The target is the FDX-ACB domain of the phenylalanine--tRNA ligase beta subunit from Burkholderia mallei.

Target sequence: SKFPPVRRDIAVVVDQKVEVQALFDEMKKALADDACKFVQRVALFDEFRAKSNTSGGLSAHEKSLAFRVTLQDAAGTLQDETVDQAIQTLVDRMARVYGARLR

Starting nanobody (VHH), numbered sequentially along the chain: QVQLQESGGGLVQPGGSLRLSCAASGFSITRSLMNWVRQAPGEGREWVSSIRVPYNSTYYADSVKGRFTIARDNVKNTLYLLMDSLKSDDTAVYYCARSDIYSNVYSGNYQSWGQGTQVTVSS

Predicted starting complex, target first:
Amino acid sequence: SKFPPVRRDIAVVVDQKVEVQALFDEMKKALADDACKFVQRVALFDEFRAKSNTSGGLSAHEKSLAFRVTLQDAAGTLQDETVDQAIQTLVDRMARVYGARLR
Amino acid sequence: QVQLQESGGGLVQPGGSLRLSCAASGFSITRSLMNWVRQAPGEGREWVSSIRVPYNSTYYADSVKGRFTIARDNVKNTLYLLMDSLKSDDTAVYYCARSDIYSNVYSGNYQSWGQGTQVTVSS
């Protein structure tokens, strides 16, 4: 495509007991939503666990999961609103199903 | 034209209070992660506080928790920092900065900056 992909890195916080693969599988289901039609790839690329009292917005029972979301529209330049709507759909699903919050 | 204009800085005694304002234009804060960042003379930039406006989620650096409060007025498109119990260590230029709504607060990624307002806490 002559239009470059858009990349967004997001991080969410979940309870340490949440299985990473289960959260990733749930996110894949969210990609069926029309708001996510330009999402080409979602990749989990980092996991940070709170082992004790740590700074950075995590409590001892929480972990942070970082995703890279790649979006591309073959027919044009993606608008910020379209990108934000796709990300919102993914984030809202993780919040609803697993209690995730944005870091 | 995206613009961020800080005001409300000044000279204050230790233990005093100030309210900083950041008037935003050219974008809506209601779709943004809004940040306060400060820089003391000869120091790097230090993140202070953020609000993810659509989620009404507030974040504070450990050095300011319990003393500073981030707030906003969506109608005026204005961000605030209410600073109480000021210490000499709080002396710095305070900047308002905009980030993408979904940015990780702790990553330090800022799209736009104001020119800053000086806060001086005399000991």

All structures and effects described here are computed rather than measured, and real binding may differ.

## Round 1: Y55N and Y106Q

Summary for Y55N with Y106Q: a large predicted setback against the starting design, which remains the incumbent. In the starting binder, Y55 in CDR2 rests against target L102, and Y106 in CDR3 lies against target G56 and R103. The variant cannot be placed reliably on the target. Smaller amides probably replace the broad aromatic surfaces poorly, although the two replacements cannot be judged separately.

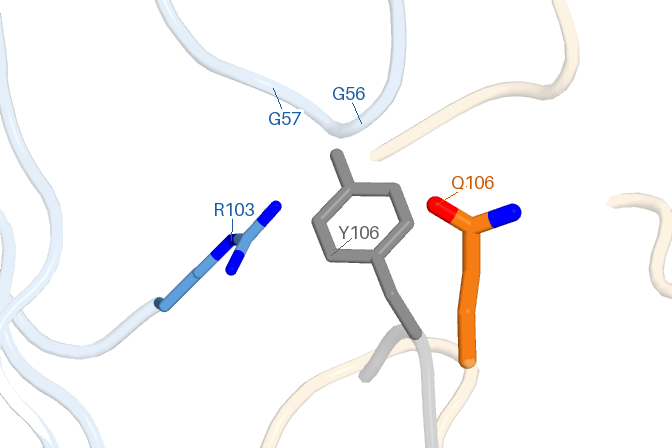
Y106Q overlaid on the incumbent's pose near target G56, G57 and R103, with the old side chain gray, the new one orange and target residues blue. Each close-up shows one of several predicted models, with close polar atoms joined by dashes; some don't hold up in repeat predictions, and the text doesn't count them.

## Round 2: R52P

Annotation for R52P: predicted to be strongly affinity-reducing. Binder R52 in CDR2 contacts target L102 and hydrogen-bonds to the backbone of target R103. With proline, no dependable binding arrangement emerges. Proline has neither the reach nor the hydrogen-bond donors of arginine, which may explain the loss.

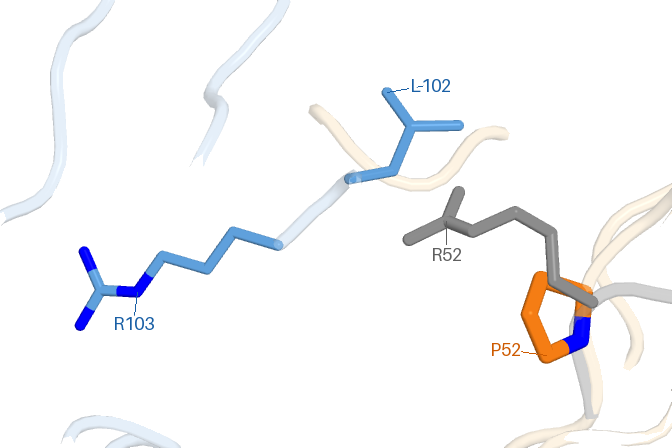
R52P superimposed on the incumbent's pose, with target L102 and R103.

## Round 3: Y59V and I101G

If Y59V and I101G are applied to the binder, binding is expected to fall sharply. Binder Y59 in CDR2 hydrogen-bonds to the backbone of target L102 and leans on target R103, whereas I101 in CDR3 only grazes target D84. The variant's placement is uncertain. Valine cannot supply the tyrosine's hydrogen bond and glycine may loosen CDR3, so either could contribute.

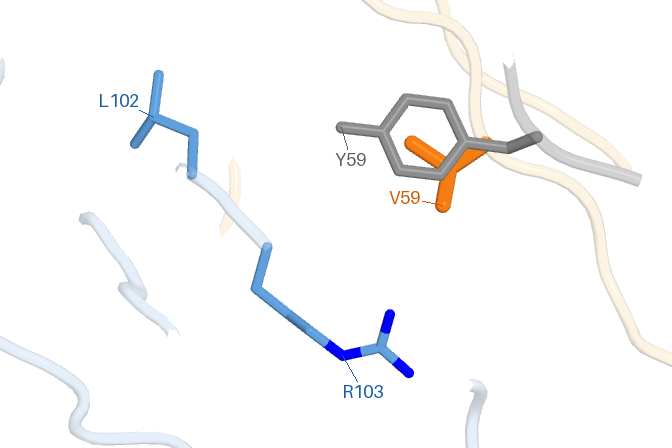
Y59V beside target L102 and R103.

## Round 4: D100E and Y102N

In the computational screen, D100E with Y102N is predicted to weaken binding greatly. In the incumbent's CDR3, D100 sits near the similarly charged target D84, while Y102 nestles against target helix residues D84, I87 and Q88 and loop residue L102. No trustworthy complex is obtained for the variant. The pair keeps the negative charge and gives up a well-packed ring, a plausible but unseparated combination of liabilities.

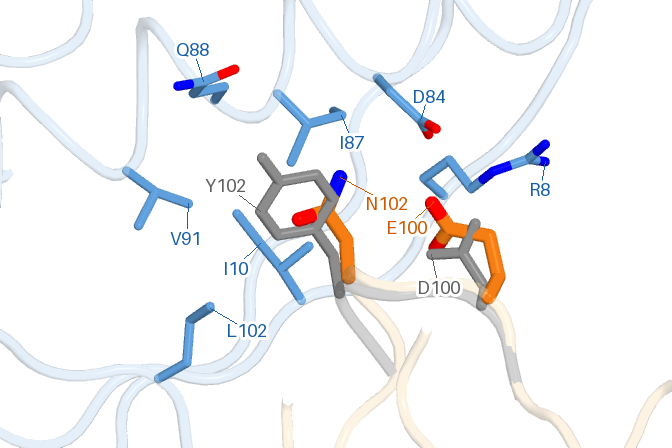
D100E and Y102N overlaid on the incumbent's pose, with target residues including R8, D84, I87, Q88 and L102.

## Round 5: D100P and I101L

Should D100P and I101L be made, recognition of the target is predicted to improve. Binder P100 makes no persistent target contact, but the negative charge beside target D84 is gone. Binder L101 only brushes that aspartate, as isoleucine does. Relief of repulsion is a reasonable inference, though loop stiffening by proline or an effect of leucine cannot be excluded. Both replacements are carried forward in the new incumbent.

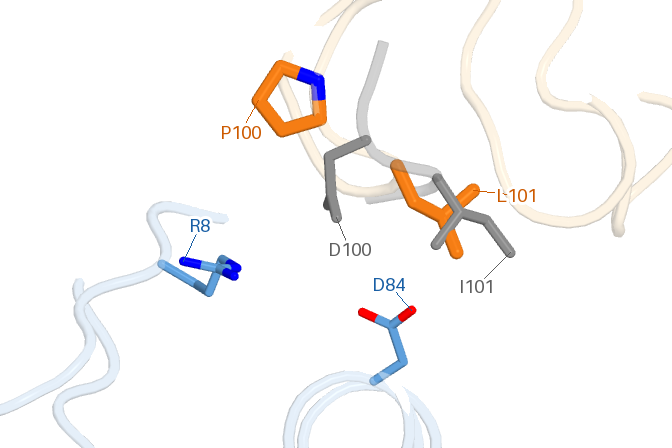
D100P and I101L with target R8 and D84.

## Round 6: R52N

Change: R52N. Predicted effect on the binder's hold on the target: much looser. The incumbent's R52 lies along target L102 and bonds to the backbone of target R103, while the variant has no well-defined placement. Unlike proline, asparagine can donate hydrogen bonds, so the two results together suggest that arginine's length or charge matters here.

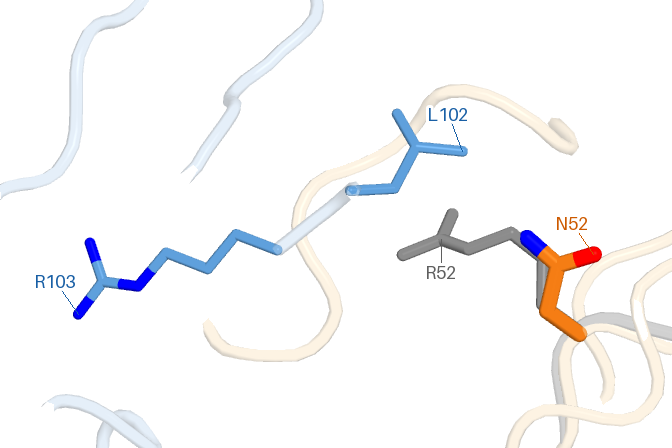
R52N laid over the incumbent's pose, next to target L102 and R103.

## Round 7: Y106S

Summary for Y106S: a large setback in predicted binding. Serine removes the binder ring that covers target G56 and R103, and the resulting complex is too uncertain to interpret. Glycine leaves the target backbone exposed and arginine offers a long, partly flat side chain. Both suit an aromatic partner, and serine is probably too small to span them.

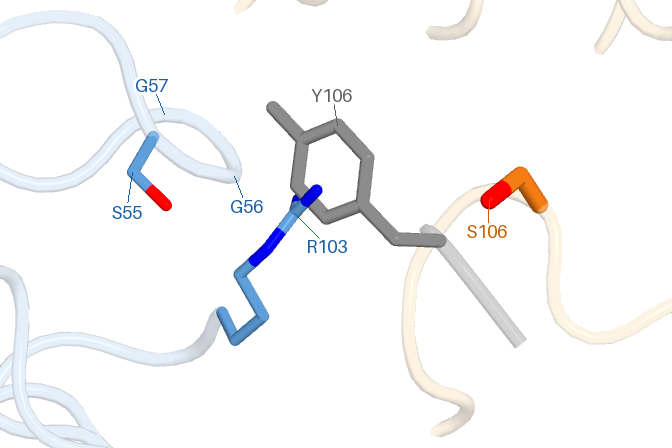
Y106S with target S55, G56, G57 and R103.

## Round 8: P100R

Annotation for P100R: predicted to be affinity-enhancing. Where proline has no lasting contact, binder R100 forms a salt bridge with target D80 and packs against target R8. This brings two positive charges close together, but arginines can stack, especially with a carboxylate nearby. The added contacts appear to outweigh any repulsion, and R100 joins the incumbent.

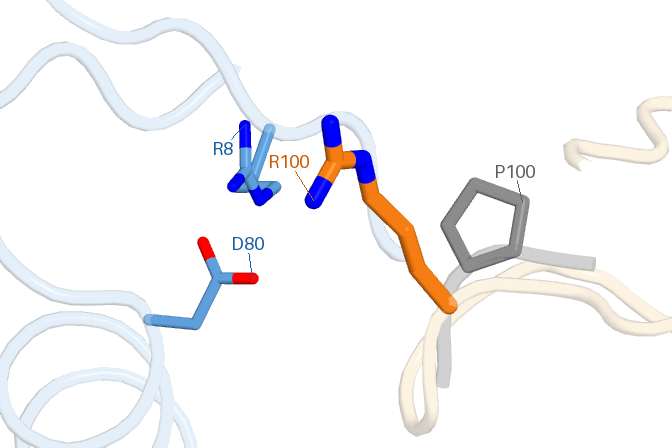
P100R with target R8 and D80.

## Round 9: V105Q

If V105Q is applied, predicted binding goes down steeply. Binder V105 in CDR3 forms a backbone-to-backbone hydrogen bond with target R103 and also packs against it. The glutamine variant finds no reliable position on the target. Since glutamine has the same backbone groups, the cause may lie in valine's compact shape or its preference for an extended backbone.

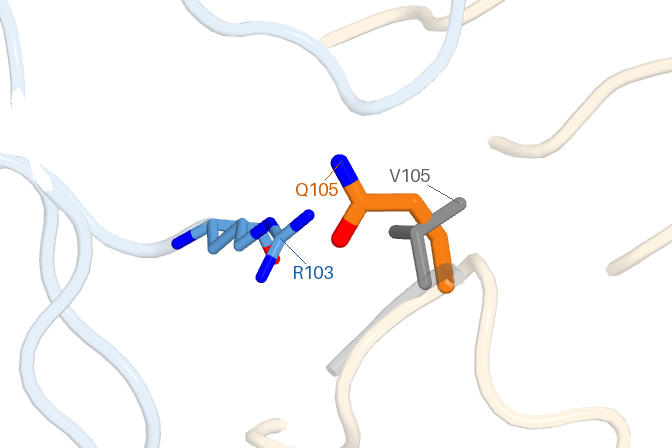
V105Q superimposed on the incumbent's pose beside target R103.

## Round 10: R100I

The screen predicts that R100I weakens binding. Binder I100 loses the salt bridge to target D80 and keeps only a glancing contact with target R8. Elsewhere, binder R31 in CDR1 gains a contact with target E81, which apparently does not compensate. A shorter, nonpolar side chain seems less suited to this charged patch, and the incumbent keeps R100.

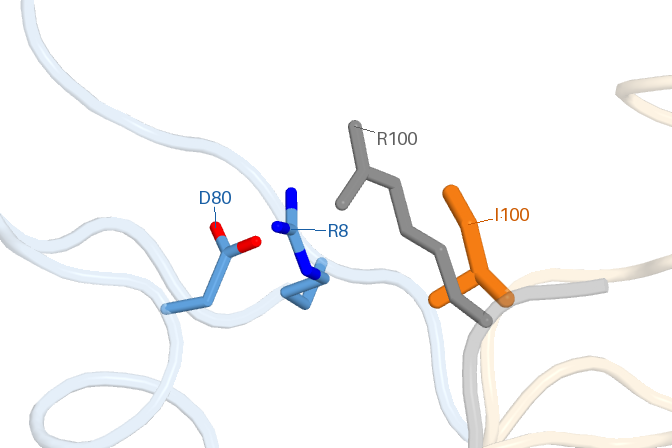
R100I near target R8 and D80.

## Round 11: R100G

Should R100G be made, recognition of the target is expected to deteriorate. Glycine gives up arginine's contacts with target R8 and D80 and makes no stable ones of its own, although binder Y102 picks up packing against target I10. Proline, isoleucine and glycine all trail arginine, which suggests that R100 contributes more than the mere absence of a negative charge.

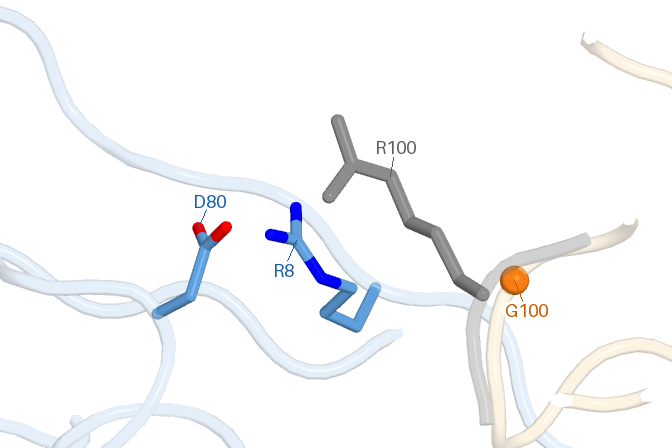
R100G alongside target R8 and D80.

## Round 12: L101R

Change: L101R. Modelled effect on the binder's hold: tighter. Leucine scarcely reaches target D84, whereas binder R101 packs against it, bringing a positive side chain to an acidic helix. Elsewhere, binder R31 gains contact with target E81, and binder Y55 gains a hydrogen bond to target Q88 and packing against target V91.

The salt bridge between binder R100 and target D80 is lost, so the benefit may reflect a resettling of the whole interface as well as the local contact. R101 is carried forward in the new incumbent.

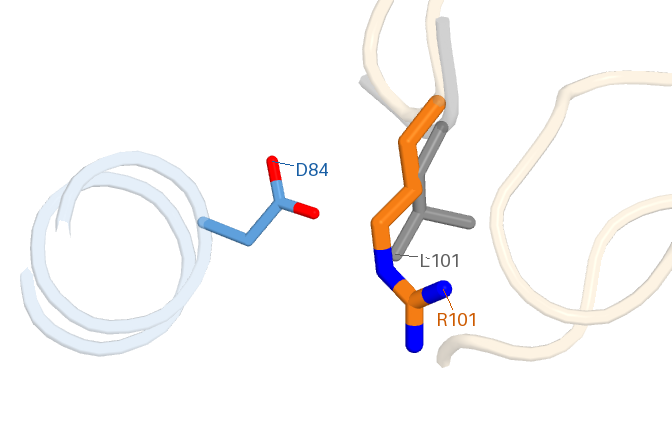
L101R beside target D84.

## Round 13: R100D and R101L

Summary for R100D with R101L: a major predicted setback. Binder D100 trades arginine's packing against target R8 for a salt bridge with it, while L101 retreats to a marginal contact with target D84. Binder Y55 also loses its packing against target V91 and its hydrogen bonds to target Q88 and the D92 backbone.

The new salt bridge is evidently not enough. Round 12 already favors arginine over leucine at binder position 101, and an aspartate near the acidic target helix may add to the cost.

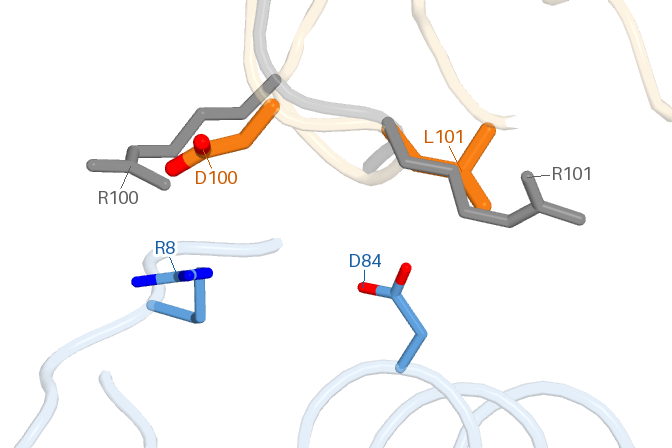
R100D and R101L with target R8 and D84.

## Round 14: Y106F

Annotation for Y106F: affinity-reducing in the prediction. Binder F106 touches the same target residues as the incumbent's tyrosine, namely G56, G57 and R103, but binder Y55 loses its hydrogen bond to the backbone of target D92. The local contacts do not explain why the hydroxyl matters. Retaining the ring may be why the penalty is milder than that seen for serine.

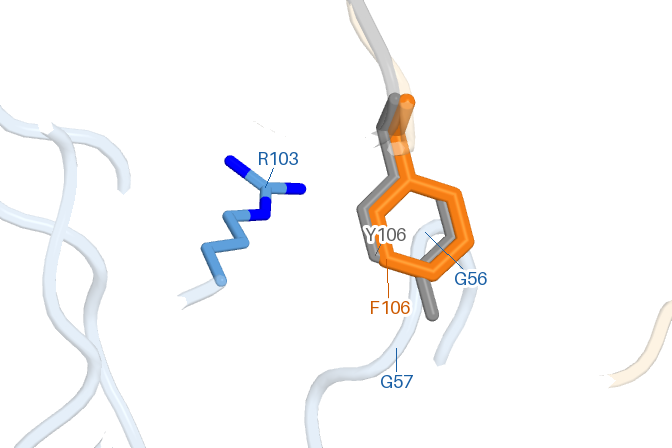
Y106F with target G56, G57 and R103.

## Round 15: N104E

If N104E is applied to the binder, binding is predicted to drop markedly. Binder N104 in CDR3 fits against target A11 and R103, and the glutamate variant yields no credible complex. The nearby target arginine might seem to invite an acid, but glutamate may be too long for this spot or too costly to shield from water.

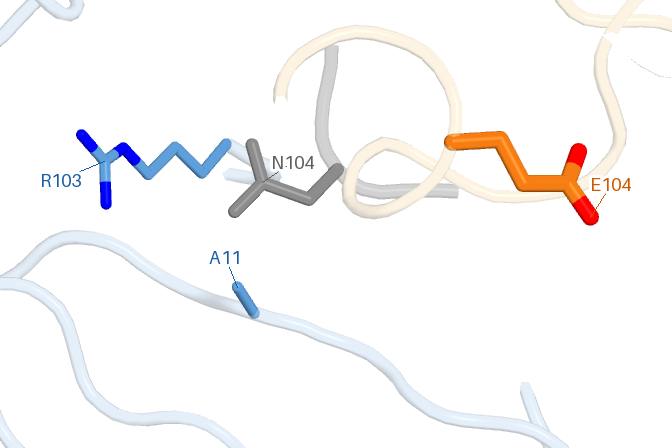
N104E overlaid on the incumbent's pose, with target A11 and R103.

## Round 16: R31K and Y102I

In the screen, R31K with Y102I is predicted to weaken binding severely. Binder R31 contacts target E81 and forms a salt bridge with target D84. Binder Y102 packs against target D84, I87, Q88 and L102, and hydrogen-bonds to the target at Q88 and the D84 backbone. The variant's binding geometry is unresolved. Lysine keeps the charge, while isoleucine lacks both ring and hydroxyl. This points toward the tyrosine, as in round 4, but neither round isolates it.

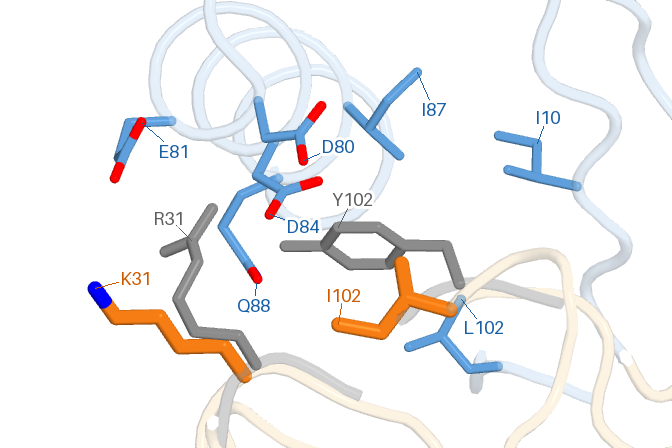
R31K and Y102I laid over the incumbent's pose, with target residues including E81, D84, I87, Q88 and L102.

## Round 17: Y55H and V105E

Should Y55H and V105E be made, predicted recognition deteriorates badly. The incumbent's Y55 hydrogen-bonds to target Q88 and D92 and rests on target V91 and L102, while its V105 holds target R103 through packing and a backbone hydrogen bond. The variant cannot be positioned with confidence. Histidine may fall short of the tyrosine's partners, and glutamate may share the difficulty of glutamine at binder position 105, but their shares of the loss are unknown.

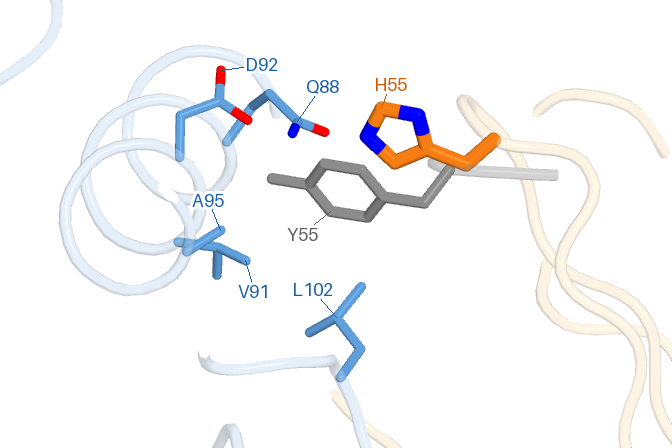
Y55H superimposed on the incumbent's pose, with target Q88, V91, D92, A95 and L102.

## Round 18: Y106I

Change: Y106I. Expected effect on the binder's hold: far looser. The binder's tyrosine spreads across target G56, G57 and R103, whereas the isoleucine variant has no dependable placement. Taken with serine and phenylalanine, this suggests that the site favors a flat aromatic face and that hydrophobicity alone is insufficient.

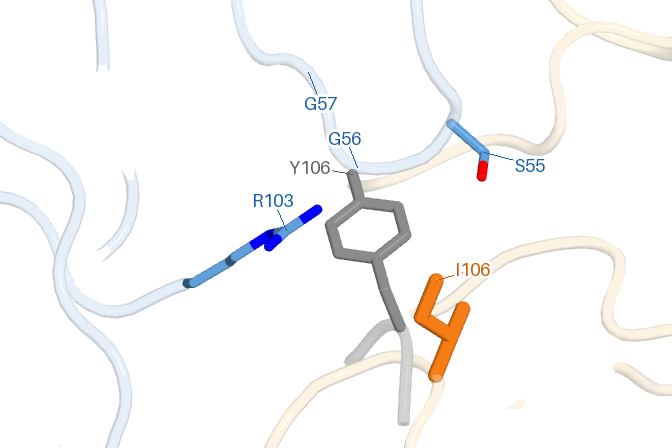
Y106I near target S55, G56, G57 and R103.

## Round 19: R31K and Y59F

Summary for R31K with Y59F: a large computed setback. Binder K31 forms a salt bridge with target E81 in place of arginine's bridge to target D84. Binder F59 loses the hydrogen bond to the backbone of target L102 and the packing against target R103, and only skims the leucine.

Elsewhere, binder Y55 loses contact with target L102 and its bond to the target D92 backbone, and binder R101 no longer packs against target D84. Two conservative replacements thus appear to disturb much of the interface, though neither is tested alone. The incumbent stands.

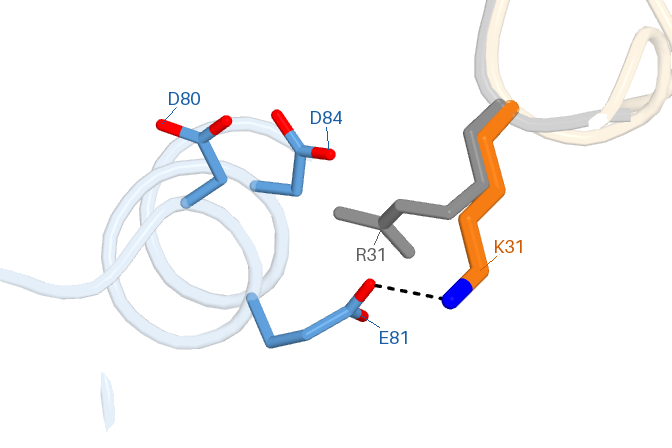
R31K with target D80, E81 and D84.

## Final design and target preferences

The highest-ranked variant is the incumbent from round 12: QVQLQESGGGLVQPGGSLRLSCAASGFSITRSLMNWVRQAPGEGREWVSSIRVPYNSTYYADSVKGRFTIARDNVKNTLYLLMDSLKSDDTAVYYCARSRRYSNVYSGNYQSWGQGTQVTVSS

It differs from the start by D100R and I101R and is predicted to bind far better, with a confidently modelled interface.

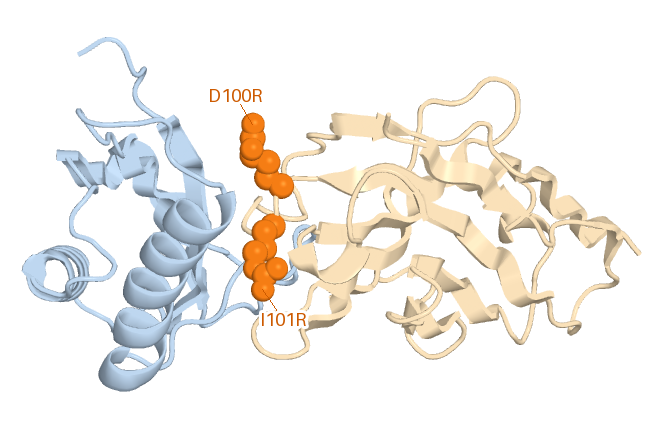
The whole final complex, with the target pale blue, the binder pale orange and the side chains from D100R and I101R as orange spheres.

The predictions favor a binder that surrounds the target's last two residues, L102 and R103. Binder R52, Y59 and V105 hydrogen-bond to their backbone, and binder N104 and Y106 add packing. Single replacements support a long arginine at binder position 52, a compact neutral asparagine at 104, valine at 105 and an aromatic ring at 106, preferably tyrosine.

Along the target helix from D84 to D92, the favored arrangement uses binder Y55 and Y102, each combining ring packing with hydrogen bonding. The case for these tyrosines, and for binder Y59 and R31, rests on contacts and paired replacements and is therefore less direct. Near the target's acidic D80, E81 and D84, the predictions favor long, positive side chains, with arginine at binder positions 100 and 101 alongside R31.

The predictions argue against an acid at binder position 104, and probably at 100, even though each lies near a target arginine. They also disfavor shortening the interface arginines or removing the rings and hydroxyls of the contacting tyrosines, since even the loss of one hydroxyl at binder position 106 lowers predicted binding.